A tryptophan on a helix of the DUF309 domain-containing protein from Alicyclobacillaceae was the landmark of this target's binding site, with aliphatic side chains, histidines and charged residues of both signs around it. The binder was a 63-residue miniprotein of three helices. All structures, and all verdicts on whether a change strengthened, weakened or preserved binding, were computed rather than measured.

Target sequence: MRSSETHLARRASRHEGILTLDERLLAYLHCYNIRRDYFLCHEYGESLWLDSGRPEALKGLIQAAVCLYHLENGNVRGAYPMWLRAKAYMQSIRPVYEQIDIESLLRDTQRVFDHLPRDLFERVVPEQRIALLQLPIVTLRILDSNLAEQVKTMTLPPLHGDEAEGGDRDDAHHLT

Starting binder: MSAFRRFFSTWRARRAFKRRFLRYEALAGTSPAEADDYFERLEFLSGYPPEELRAFLERLRRR

Here is the predicted structure of the unmutated complex.
């Protein structure tokens, strides 16, 4: 996979005047907005990031999803510093990146962390503790209605290599 | 195991980390740039600062 010529902006312009994006960016958006599966956001984002030459913009988007993954699982101590790095990485793509409203992403994600009790920022807690807080839901605003529909209705592409989930096996115990 | 479980909240994340860690270890002696790439990917999955991640990886190697 080539990096610079597969940059998301160039990919978007190659499809008959109908706006579309790399399928892994669409998959990232689908997992974020529809499935609320921030782990899969990481996997699709990382796959694209590696194939695109590791652009800072995609690193920011990956971390913006992954910080929520860690937060929802109770790792507040790890989530917030990751969010701060994501914010820094996304500064250069304000206000809009690939039809994604970066301003609302920045505002709305910071609002989630602003709702947390201050004592949690140094802690890892049971995920039920986070669920009980009823934190605001972040939705990525997709500015083009055709792209939003593509994201809503797509079938997720397969993951390969390192990005593959490894199936439904109960092999988490290998590491204990 | 408790240190590893504190870094990861789901079985998917643990599997993803293990796979990348094994590749990181395989590359560390022969391809430093590629190994650094895997370290950054491990950082994303672990949710911990690089210093804590390095300490964790060193403990895993000794086990």

In the starting model, binder helix 1 lay across target Phe39, Glu43 and Glu46, while helix 2 ran past target Trp49, Lys59 and His70. Each round altered the template, meaning the best design so far, and only an improvement replaced it.

In round 1, what F44M did to predicted binding was improve it. On binder helix 2, Phe44 had rested against target His42, Trp49, Lys59, Ile62 and Gln63, and methionine kept all but His42. A flexible, unbranched side chain may have fitted this pocket more easily than a rigid ring. Met44 entered the template.

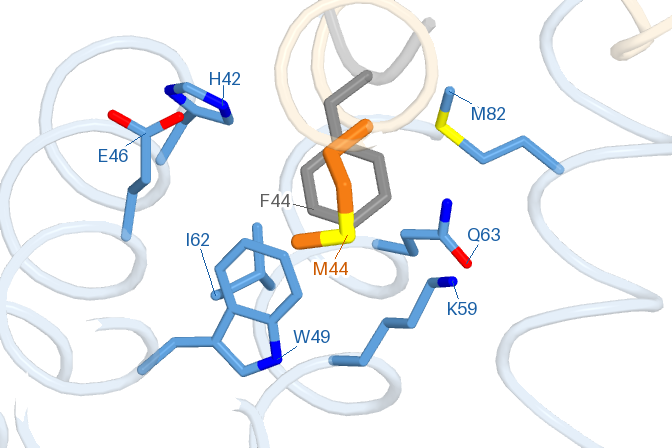
F44M, with the old side chain gray, the new one orange, and target residues including Trp49, Lys59 and Ile62 blue. Here and below, any dashes link polar atoms that lie close in one sampled model; the text counts only contacts that most of the models share.

In round 2, with A13R+R20L in place, the binder was predicted to hold the target more loosely. On helix 1, Arg13 kept alanine's contacts with target Phe39 and Tyr69 and added a hydrogen bond to the tyrosine. Leu20, however, gave up arginine's salt bridges to target Glu43 and Glu46, and the binder moved. A hydrocarbon beside those carboxylates was a plausible cost, though the changes were not separated.

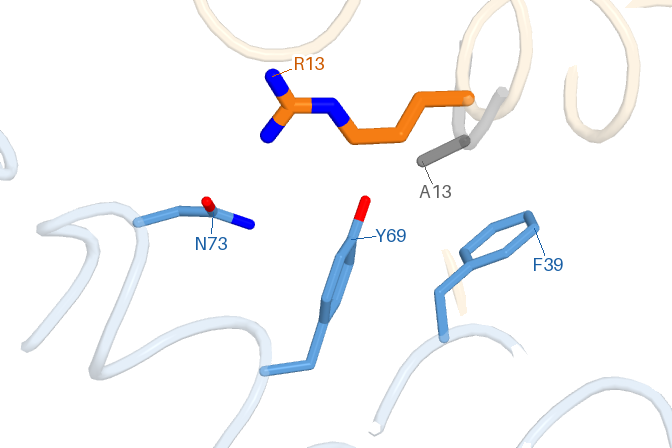
A13R beside target Phe39, Tyr69 and Asn73.

As far as modelled binding went, R41M in round 3 was neutral. On helix 2, Arg41 had paired with target Glu46 and touched Leu50. Methionine, in a shifted pose, lay against target Glu46, Trp49, Lys59 and Ile62. The new packing apparently just repaid the lost salt bridge, and the template stood.

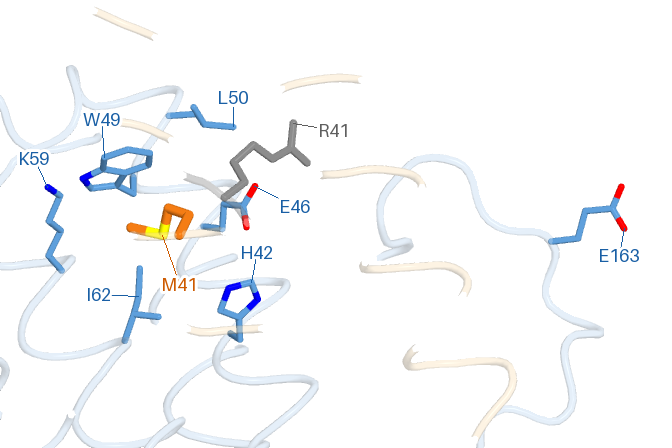
R41M among target Glu46, Trp49, Lys59 and Ile62.

In round 4, the computed effect of R41M+L45V was to improve binding. Met41 packed as it had in round 3. A turn further along, Leu45 had contacted target Phe39 and His42 and made a backbone hydrogen bond to His70, whereas valine only grazed the histidines. The binder resettled, and its Arg20 gained a hydrogen bond to target His42. Since R41M alone was neutral, L45V made the difference in this pairing, perhaps by leaving room for that adjustment. Both changes were carried forward.

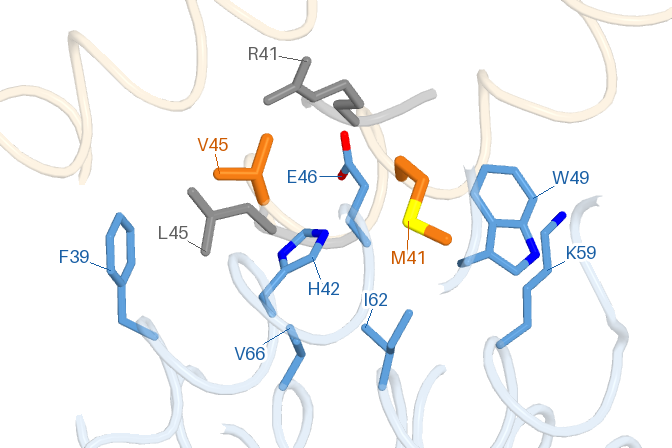
R41M+L45V with target Phe39, His42, Trp49 and Ile62.

Once S46T was introduced in round 5, the binder was expected to bind far more loosely. At the end of helix 2, Ser46 had only brushed target His70, and threonine brushed Met82 as well. Yet the pose changed, and binder Asp37 lost contacts with target Trp49 and Lys59. Branching at the beta carbon can strain a helix end, but the faint local contacts did not explain so large a loss.

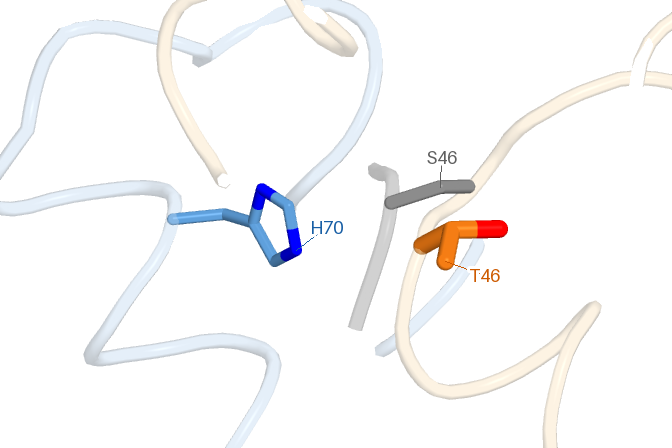
S46T near target His70.

For predicted binding, F7I+R12K+R23G in round 6 was severely detrimental. All lay on helix 1, where position 7 had no lasting target contact before or after. Lys12 lost arginine's salt bridge to target Asp37 and most of its contact with Phe39, while Gly23 no longer reached target Leu50. Glycine also tends to destabilize helices, so the damage could have had several sources.

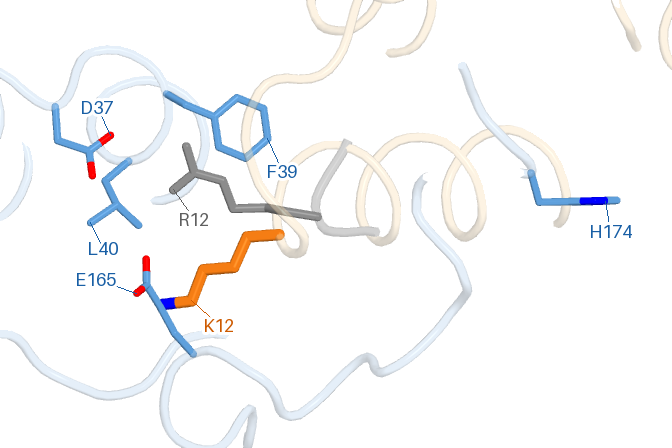
R12K near target Asp37, Phe39 and Leu40.

In round 7, W11P+A13R+R20D did essentially nothing to computed binding. Pro11 lost tryptophan's contact with target Asp168, and Asp20 replaced arginine's salt bridges and hydrogen bond with a negative charge close to target Glu46. In return, Arg13 settled against target Phe39 and Tyr69, and binder Arg23 took up the pairing with Glu46. These gains may have offset the losses, but none of the changes was kept.

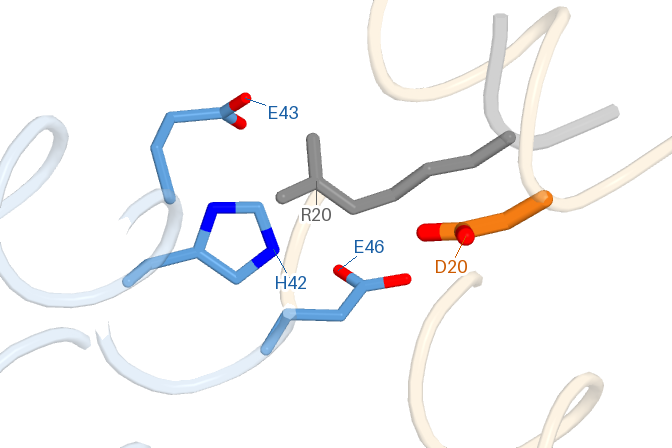
R20D facing target His42, Glu43 and Glu46.

With W11P+S46T in round 8, the modelled binder held on much more weakly. Position 11 again let go of target Asp168, and Thr46 only skimmed target His70 and Met82. As the binder shifted, its Asp37 and Glu40 lost contacts with target Lys59. S46T was the likelier cause, having done similar harm alone on this template.

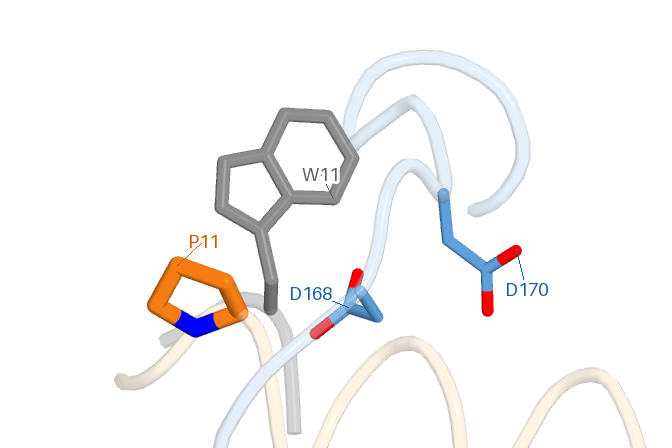
W11P near target Asp168 and Asp170.

In terms of predicted affinity, R20V in round 9 was detrimental. Arg20 had hydrogen-bonded to target His42 and bridged to Glu43 and Glu46, while valine scarcely reached Glu46. This single change supported the suspicion from round 2 that an aliphatic side chain served this polar patch poorly.

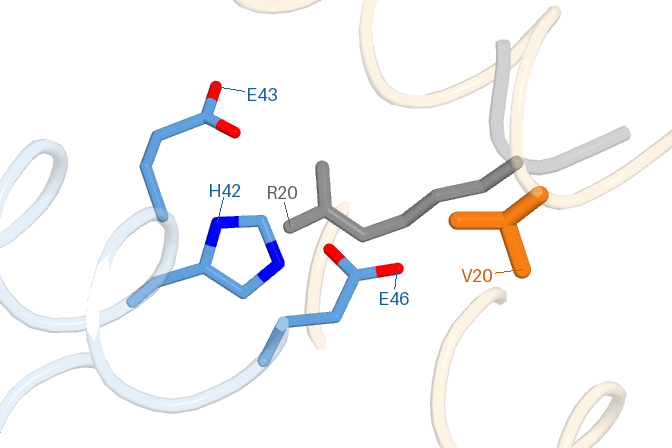
R20V facing target His42, Glu43 and Glu46.

What M44R+G47F+E52P did to expected binding in round 10 was reduce it sharply. In the template, Met44 had nestled against target Ile62, Gln63 and Val66, the backbone of loop residue Gly47 had bonded to target Asn75, and Glu52 on helix 3 had paired with target Arg77. The variant could not be placed reliably, so its contacts were unknown. A buried charge, a less flexible loop and a proline in a helix were all possible liabilities.

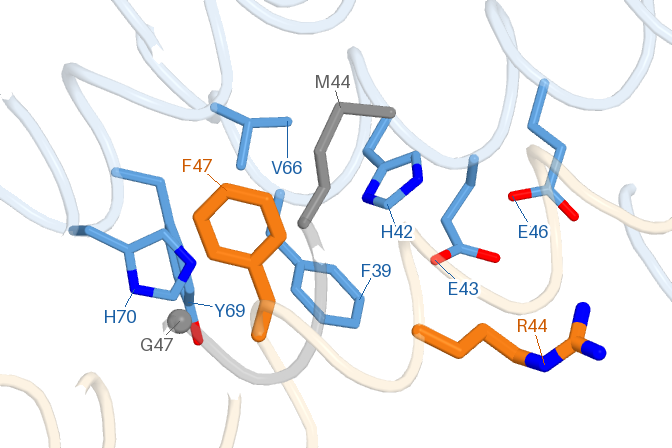
M44R+G47F, laid onto the earlier design's pose, with target His42, Val66 and His70.

Carrying R19P+D37F in round 11, the binder was predicted to bind far less tightly. Pro19, within helix 1, lost arginine's links to target Glu43 and His160. On helix 2, Phe37 lay against target Trp49 and Arg54 but could not reproduce aspartate's salt bridges to Arg54 and Lys59. Either the missing charges or a distorted helix could have accounted for the result.

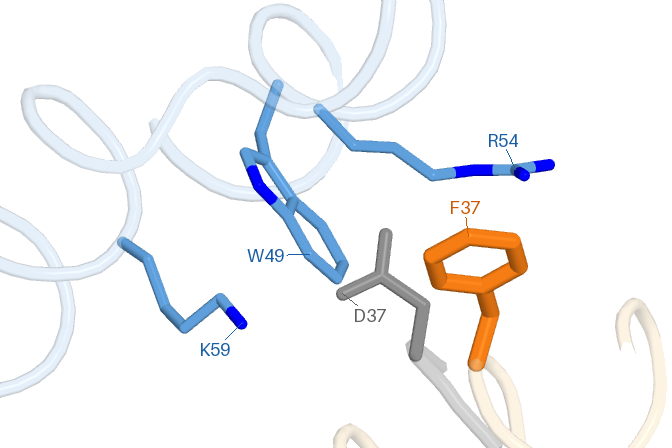
D37F beside target Trp49, Arg54 and Lys59.

As far as computed binding went, A13R+R20Y+E43M in round 12 was beneficial. Arg13 leaned on target Phe39 and Tyr69, which alanine had hardly reached. Tyr20 lost arginine's salt bridges but preserved the hydrogen bond to target His42 and the packing against His42 and Glu46, suggesting that positive charge was dispensable there. On helix 2, Met43 traded glutamate's salt bridge with target Arg85 for a light touch on Met82. The pose also shifted, bringing binder Arg5 to target Arg36 and Asp37, and binder Arg6 to target Glu127. No change could be credited alone, and all three entered the template.

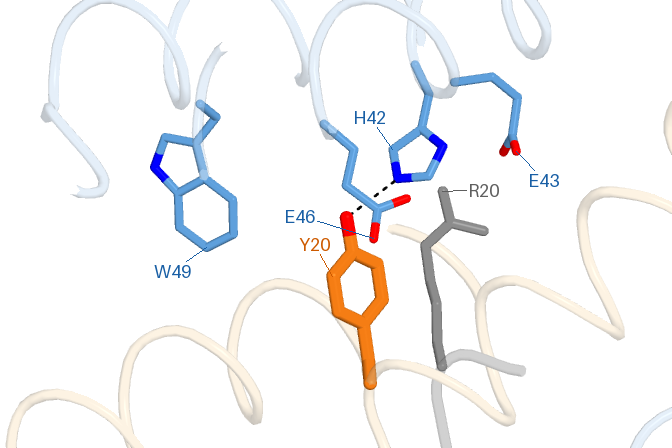
R20Y with target His42, Glu43, Glu46 and Trp49.

In round 13, the effect of S46P was to reduce predicted binding greatly. Like serine, proline made only glancing contact with target His70 and Asn75, but the binder moved and its Arg5 left target Arg36 and Asp37. Proline lacks an amide hydrogen and restricts the backbone, so the cause may have been a distorted end of helix 2.

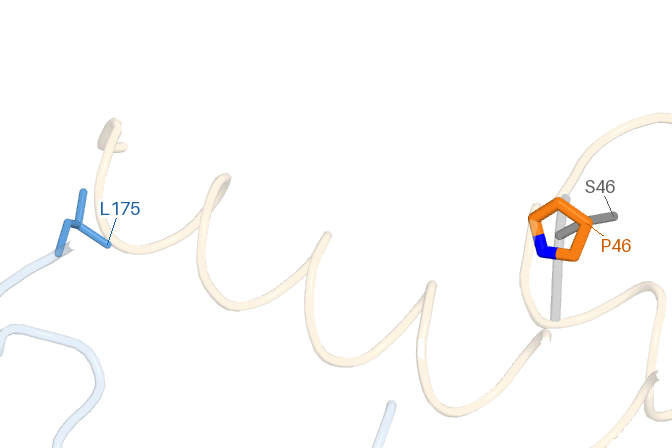
S46P with target Leu175.

Once R6N+D37F+R63K was made in round 14, the binder was expected to bind much more loosely. Asn6 lost the salt bridge to target Glu127, and Phe37 kept contact with target Trp49 while again forfeiting the bridges to Arg54 and Lys59. The binder's terminal residue 63 had no stable partner in either form. Both variants containing D37F had fared badly, which implicated it without isolating it.

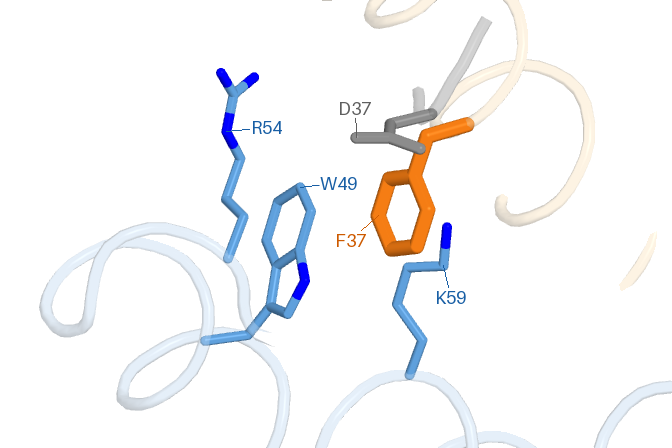
D37F among target Trp49, Arg54 and Lys59.

For modelled binding, A33E+S46T+L57I in round 15 was neutral. Binder positions 33 on helix 2 and 57 on helix 3 made no persistent target contact before or after, while Thr46 met target Leu175. Threonine had been very costly earlier, so either the newer template or the accompanying changes seemed to accommodate it. The template was retained.

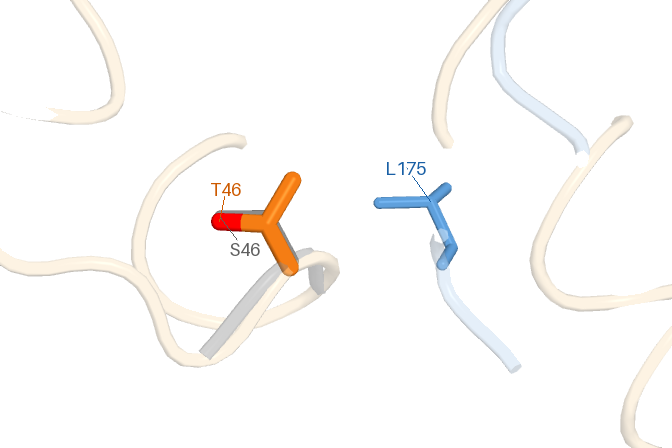
S46T with target Leu175.

In round 16, F7Y+T10D+S46T made essentially no difference to predicted binding. On helix 1, Tyr7 remained as unengaged as phenylalanine had been, and Asp10 came just within reach of target Tyr69. Thr46 grazed target His70 and Asn75 as serine had, so its tolerance did not appear to require packing against Leu175.

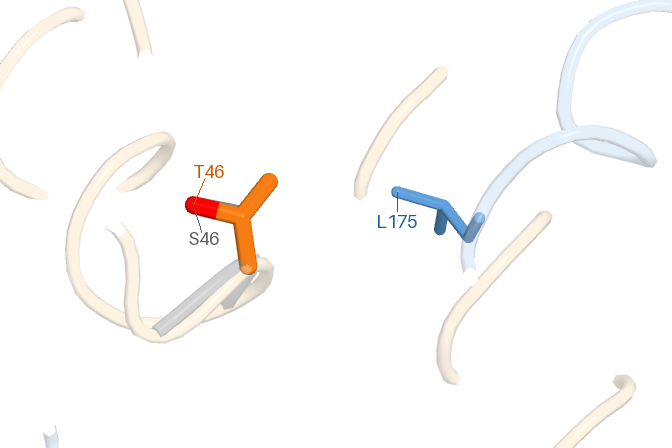
S46T shown alongside target Leu175.

With F7Y+S46T in round 17, the binder was computed to bind about as before. Tyr7 again found no regular partner, and Thr46 kept serine's faint contacts. As in the preceding two rounds, binder Val45 lost its contact with target Phe39 at no evident net cost. Comparison with round 16 suggested that T10D had mattered little, and neither variant replaced the template.

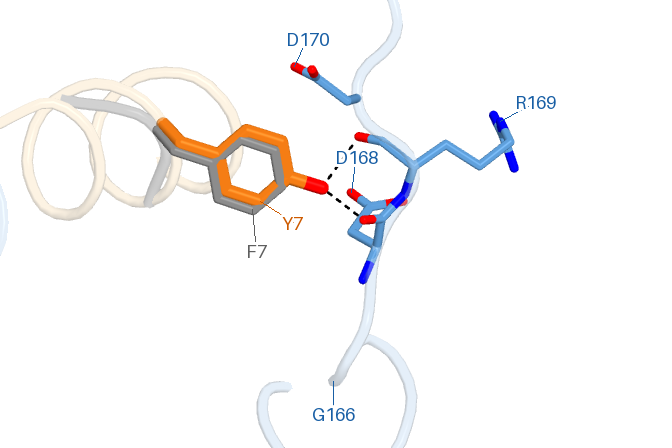
F7Y with target Gly166, Asp168, Arg169 and Asp170.

The best design was therefore that of round 12, which carried A13R+R20Y+R41M+E43M+F44M+L45V and was predicted to bind far better than the starting binder.

Final binder: MSAFRRFFSTWRRRRAFKRYFLRYEALAGTSPAEADDYFEMLMMVSGYPPEELRAFLERLRRR

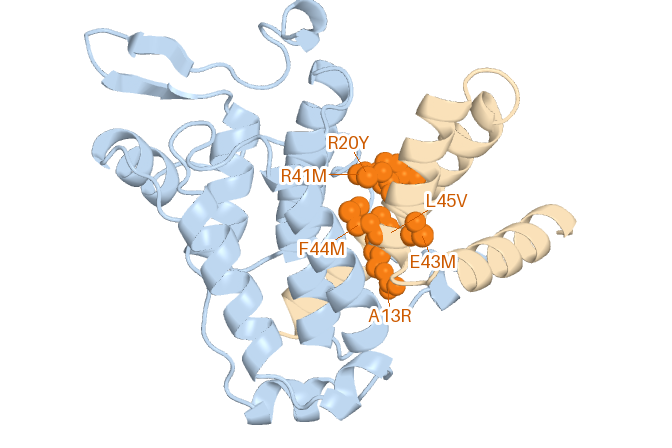
The whole final complex, with the target pale blue, the binder pale orange and the side chains that differ from the start as orange spheres.

At the centre of the interface, the predictions favored flexible nonpolar side chains on binder helix 2: Met41 against target Trp49, Lys59 and Ile62, and Met44 against target Ile62, Val66 and Met82, together with the smaller valine at position 45. Around them, the favored design matched the target's basic residues with acids, pairing binder Asp37 with target Arg54 and Lys59, binder Glu40 with target Lys59 and Arg85, and binder Glu52 with target Arg77.

On helix 1, the predictions favored a residue at position 20 that could both pack against and hydrogen-bond to target His42, as tyrosine and arginine did, although aspartate was tolerated in one combination. The best model also laid arginines 12 and 13 over target Phe39 and set arginines 6, 19 and 23 against target glutamates. The things to avoid were aliphatic residues at binder position 20 and proline at 46, where serine was safest and threonine depended on context. On the weaker evidence of combined changes, the predictions also argued against replacing the acid at 37 with an aromatic ring, putting a charge at 44, or trading the salt-bridging residues at 19, 23 and 52 for proline or glycine.